Scientist: The starting design is a minibinder against thioredoxin-disulfide reductase from Betaproteobacteria. How does it sit?

Target: MTTVVPVGQLAQHLQDSDAALVVVSFCAAWCGTCREFRPLLETLAAAEPQAVFSWADVEDDAALAGDIDVENFPTLAIFRAGQPLYFGVTLPQPQVVAQLLRVAATASAPLASIPEELTEFADQLFGER

Starting binder: HSFYRRLRERIREEIERLNRALYRVYKFLLKEMKRMGFSEEDLEELFRQYREVFRFLRRLRNRQ

Colleague: Every structure and binding outcome here is computed, not measured. Two binder helices gather around target Trp30, touching it with Glu16, Asn19, Arg20, Tyr23, Phe54 and Arg61. Nearby, binder Lys31 forms salt bridges with target Asp69 and Glu71, and binder Arg58 with target Asp60.

Scientist: With that as the parent sequence, what does Tyr23Thr + Lys31Asn do?

Colleague: Predicted affinity falls. Binder Tyr23 normally rests against target Trp30, Val58 and Phe73 and hydrogen-bonds to the Val70 backbone. The variant cannot be placed reliably. Its shorter side chains probably miss those contacts and Lys31's bridges, but either swap could be responsible.

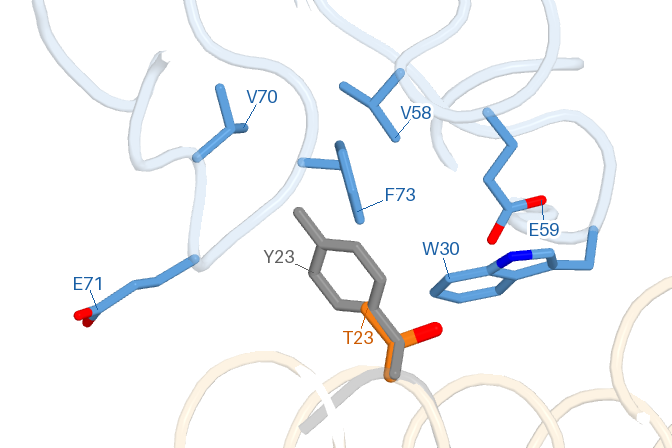
Tyr23Thr is overlaid on the parent pose near target Trp30, Val58 and Phe73, with the old side chain gray, the new orange and target residues blue. The close-ups each come from a single predicted structure, whose polar contacts are dashed; only those that persist from model to model count as bonds in the text.

Scientist: What about Tyr4Leu + Asn19Gln?

Colleague: It ranks about the same. Binder position 4 makes no lasting contact, and either amide at 19 lies against target Trp30. Binder Glu16 loses its contacts with target Cys31 and Gly32 without evident cost.

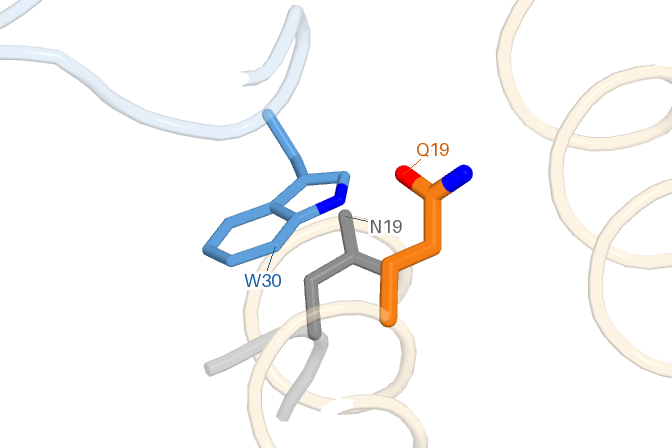
Asn19Gln is shown beside target Trp30.

Scientist: And Arg58Phe?

Colleague: This variant is predicted to bind more weakly. Phenylalanine cannot form arginine's salt bridge to target Asp60, but without a dependable pose, the cause could equally be its bulky ring.

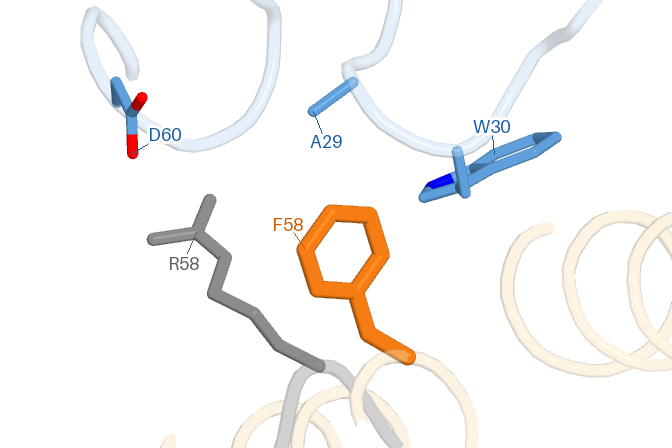
Arg58Phe is shown with target Ala29, Trp30 and Asp60.

Scientist: How does Phe54Ser fare?

Colleague: Predicted affinity rises sharply, making this the parent sequence. On the second helix, phenylalanine leans on target Trp30 and Glu59, whereas serine hydrogen-bonds to Glu59. Binder Tyr50 gains a hydrogen bond to target Trp30, and binder Arg55 a salt bridge to target Asp60. A small hydroxyl probably suits this acidic patch and lets its neighbours settle in.

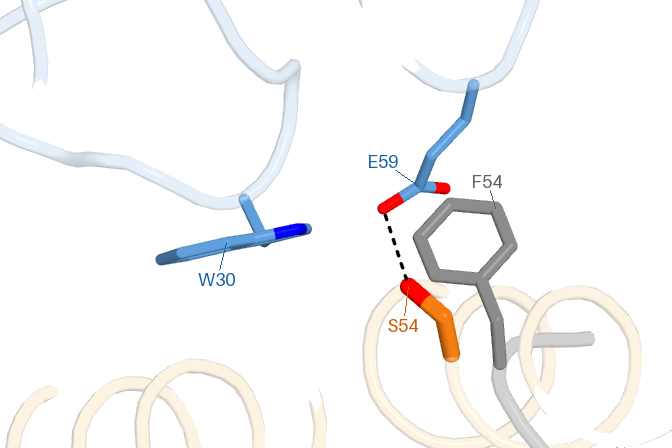
Phe54Ser appears beside target Trp30 and Glu59.

Scientist: What happens with Arg20Ile + Lys27His?

Colleague: Predicted binding is much weaker. Isoleucine still touches target Trp30. Histidine trades lysine's bridge to target Asp69 for backbone hydrogen bonds at Gly66 and Ile68, while binder Tyr23 loses its bond to target Val70. The first helix may fit this loop less well, though neither swap is isolated.

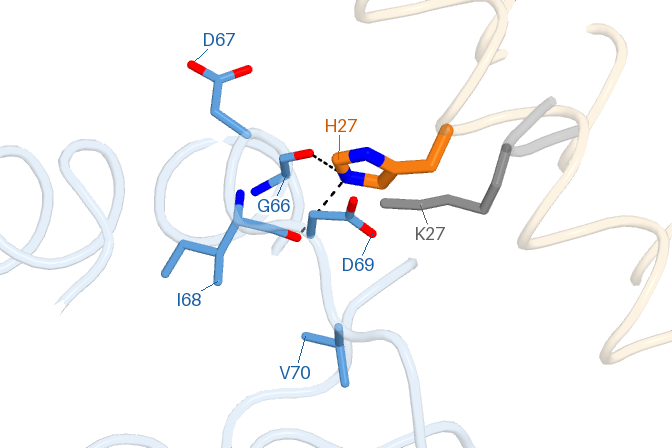
Lys27His is shown along target Gly66 to Val70.

Scientist: And Asn19Ser + Arg20Leu?

Colleague: Predicted affinity holds level. Both positions still touch target Trp30, and leucine also reaches Phe73. That added packing may offset losses elsewhere, including binder Lys27's bridge to target Asp69.

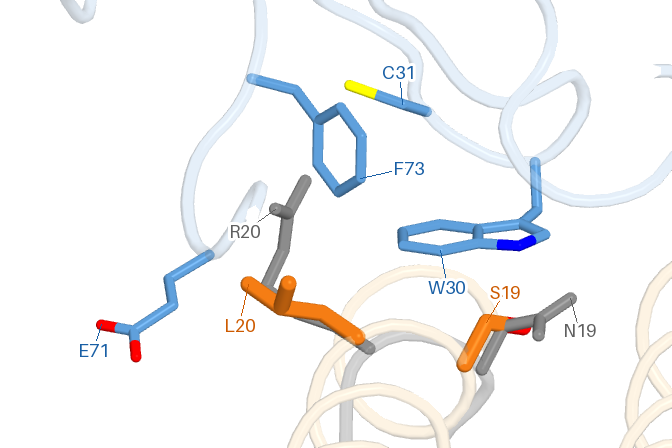
Asn19Ser + Arg20Leu appears with target Trp30, Cys31, Glu71 and Phe73.

Scientist: What does Glu16Trp do?

Colleague: It ranks far worse. Binder Glu16 touches target Trp30 and Cys31, hydrogen-bonds to the Gly32 backbone and pairs with Arg35. No trustworthy pose emerges with tryptophan, plausibly because a large neutral ring cannot replace a carboxylate there.

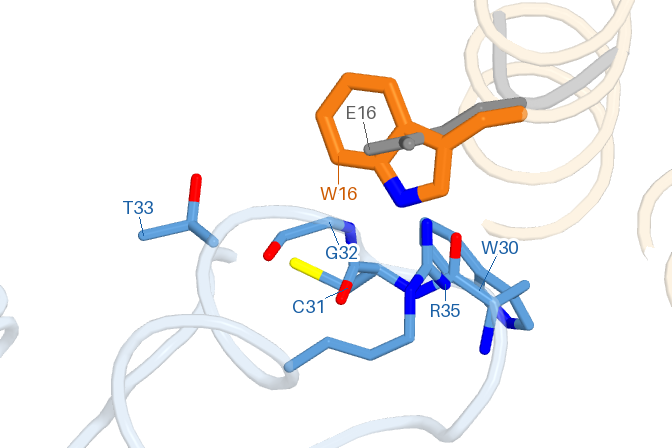
Glu16Trp is overlaid on the parent pose near target Trp30, Gly32 and Arg35.

Scientist: How about Arg20Ala + Lys27Arg?

Colleague: Predicted binding is essentially unchanged. Alanine still touches target Trp30, and arginine preserves the bridge to target Asp69. This suggests that binder position 20 can do without a long, charged side chain.

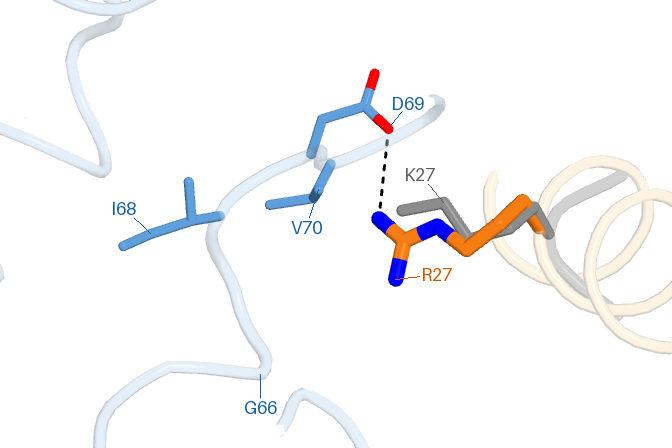
Lys27Arg is shown near target Gly66, Ile68 and Asp69.

Scientist: And Arg8Lys + Arg61His?

Colleague: The ranking hardly moves. Binder position 8 has no stable target contact. Histidine at 61 only grazes target Arg35, so removing arginine's positive charge beside it brings no apparent benefit.

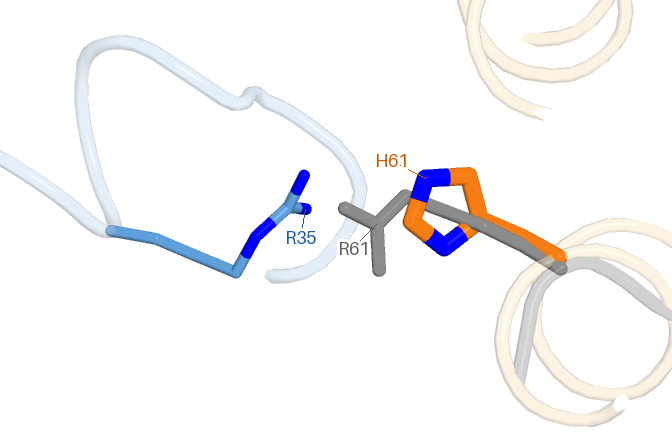
Arg61His appears beside target Arg35.

Scientist: What comes of Arg20Met + Leu30Tyr?

Colleague: The variant is predicted to bind more tightly and becomes the parent sequence. Methionine keeps arginine's contact with target Trp30 and adds Phe73, as suits a flexible, nonpolar chain among aromatic rings. Binder Leu30 has no lasting contact, but tyrosine rests against target Asp67 and hydrogen-bonds to it. Binder Lys27 also moves from target Asp69 to the Gly66 and Ile68 backbone. Either swap, or both, could supply the gain.

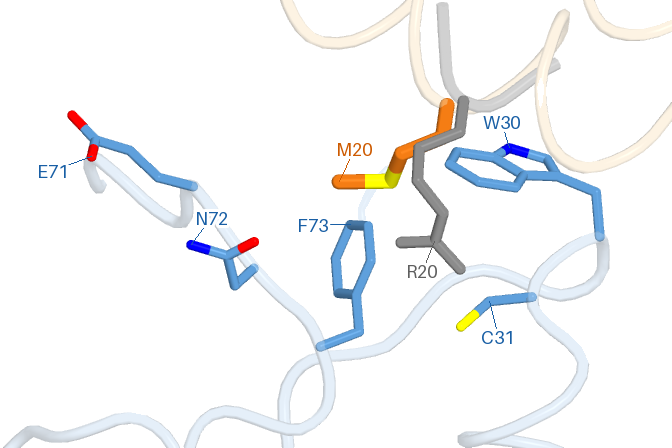
Arg20Met is shown with target Trp30, Asn72 and Phe73.

Scientist: What about Tyr23Gly + Lys27Asn?

Colleague: Predicted affinity falls steeply, and the binder's placement becomes uncertain. Glycine removes the ring lying against target Trp30, Val58, Val70 and Phe73, and may loosen the helix. Asparagine may be too short for lysine's bonds to the target backbone.

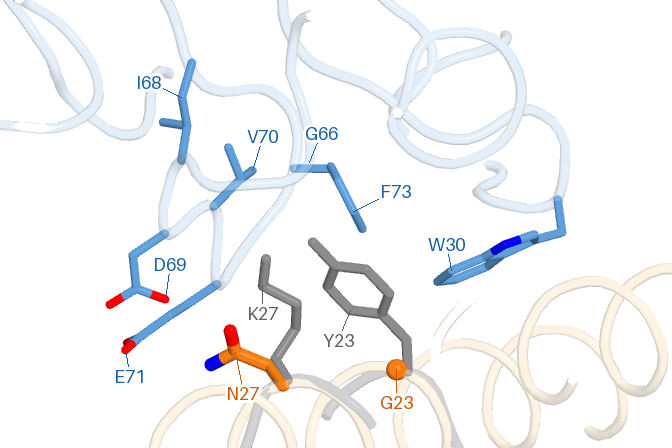
Tyr23Gly + Lys27Asn is overlaid on the parent pose near target Trp30, Gly66, Ile68, Val70 and Phe73.

Scientist: And Arg58His + Gln64Val?

Colleague: Predicted binding is stronger, and both swaps join the parent sequence. Histidine touches target Trp30, as arginine does in this background, and the binder's terminal position 64 has no steady contact either way. Binder Lys31 even loses its bridge to target Glu71, so the contacts do not explain the gain.

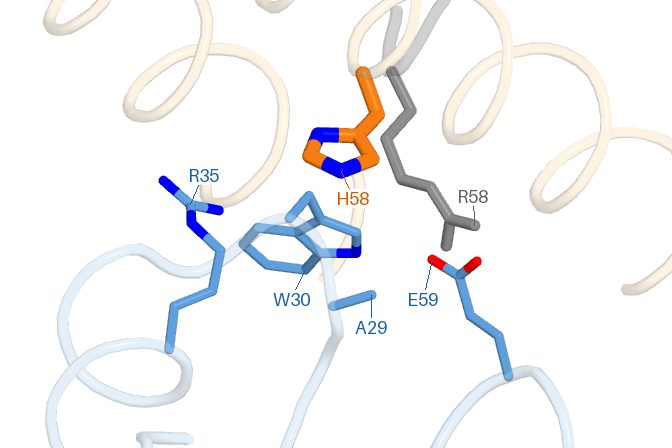
Arg58His appears with target Ala29, Trp30, Arg35 and Glu59.

Scientist: How does Lys27Met + Phe47Ala compare?

Colleague: It ranks worse. Methionine lies against target Asp69 but cannot donate lysine's hydrogen bonds to Gly66 and Ile68. Alanine gives up phenylalanine's packing against target Glu59 and Ala62. Both losses may matter.

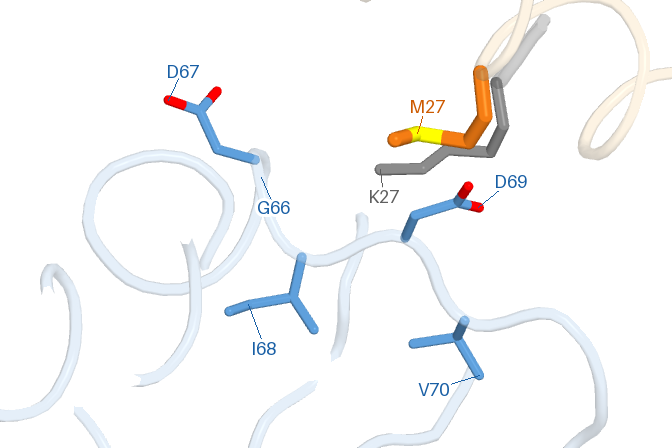
Lys27Met is shown along target Gly66 to Val70.

Scientist: What does Tyr30Asn + Arg51Phe do?

Colleague: It is predicted to bind far more weakly. Asparagine loses tyrosine's hold on target Asp67, and phenylalanine exchanges a salt bridge with target Asp60 for contact with Glu59. Lost reach at binder position 30, or a nonpolar ring among acids, could account for this.

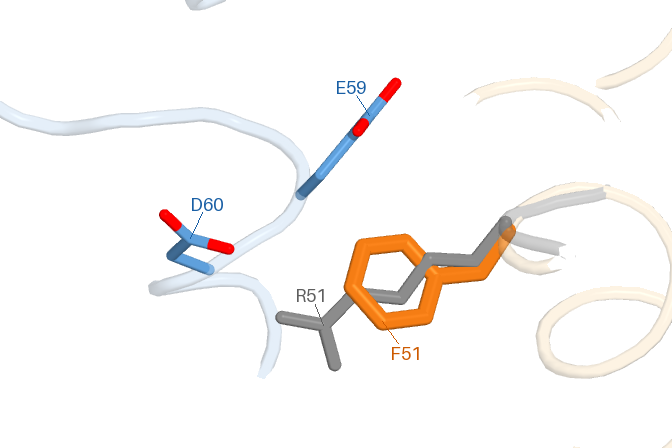
Arg51Phe appears beside target Glu59 and Asp60.

Scientist: And Arg51Glu + His58Asp?

Colleague: Predicted affinity stays about the same. Glutamate loses the bridge to target Asp60 and sits near that acid and Glu59, while aspartate keeps histidine's contact with target Trp30. A new bridge from binder Arg55 to target Glu59 may compensate. Binder Arg51's own bridge thus seems dispensable.

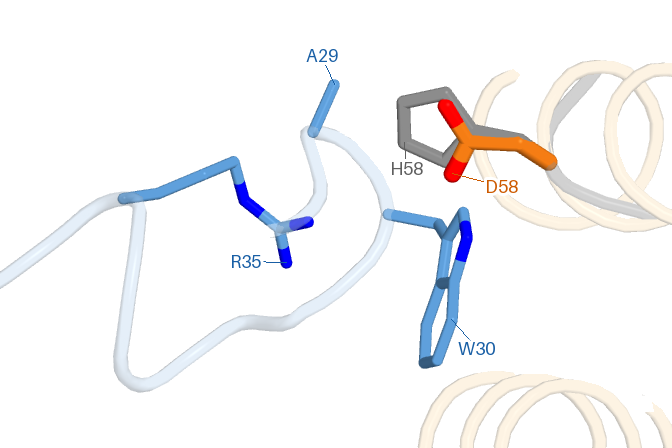
His58Asp is shown with target Ala29, Trp30 and Arg35.

Scientist: What about Met20His + Tyr30Val?

Colleague: Predicted binding is weaker. Histidine keeps target Trp30 and bonds to the Glu71 backbone, but loses Phe73. Valine loses tyrosine's contacts with target Asp67. Both variants that remove binder Tyr30 fall back, suggesting it matters, although neither changes it alone.

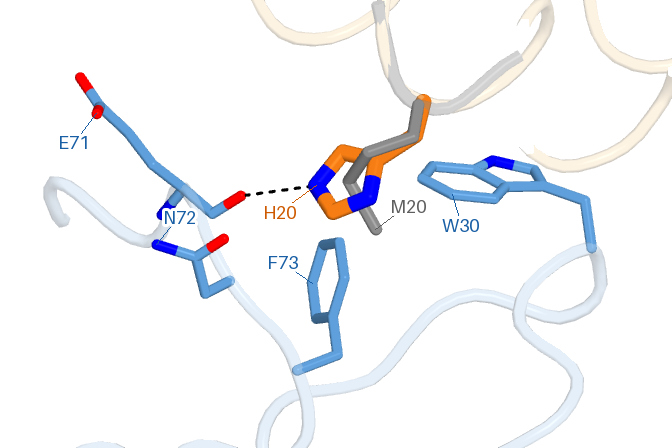
Met20His appears with target Trp30, Glu71 and Phe73.

Scientist: Which design ranks best overall?

Colleague: The one carrying Arg20Met + Leu30Tyr + Phe54Ser + Arg58His + Gln64Val. It ranks far better than the start, and its interface is predicted with confidence.

Its sequence: HSFYRRLRERIREEIERLNMALYRVYKFLYKEMKRMGFSEEDLEELFRQYREVSRFLHRLRNRV

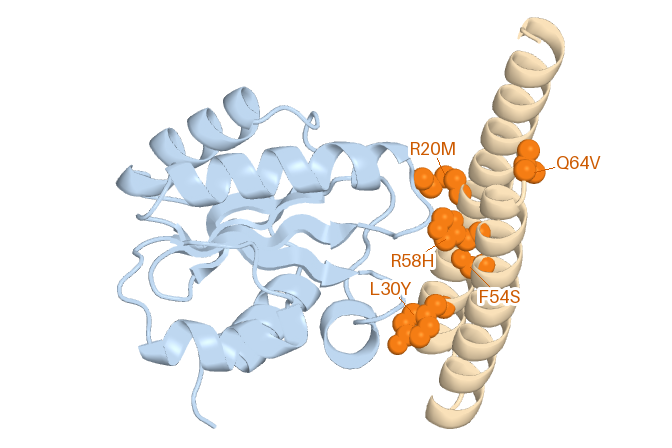
The whole final complex shows the target pale blue, the binder pale orange and side chains that differ from the start as orange spheres.

Scientist: So what does this target want from a binder?

Colleague: On the binder's first helix, the predictions favor tyrosine at 23 and a flexible nonpolar residue such as methionine at 20, covering target Trp30 and Phe73. They favor glutamate at 16, facing target Gly32 and Arg35. Along target Gly66 to Asp69, they prefer long hydrogen-bond donors: lysine or arginine at binder position 27, and tyrosine at 30.

On the second helix, the clearest preference is small, polar serine at 54 beside target Glu59 and Trp30, with binder Phe47, Tyr50 and Arg55 lining the same acidic patch. Binder positions 4, 8, 19 and 61 appear tolerant, and 51 and 58 accept acids together.

The predictions argue against tryptophan at 16, phenylalanine at 54 and, at least in the starting design, phenylalanine at 58. With less certainty, because those swaps come in pairs, they also disfavor phenylalanine at 51, losing the positive charge at 27, and shrinking binder Tyr23, Tyr30 or Phe47.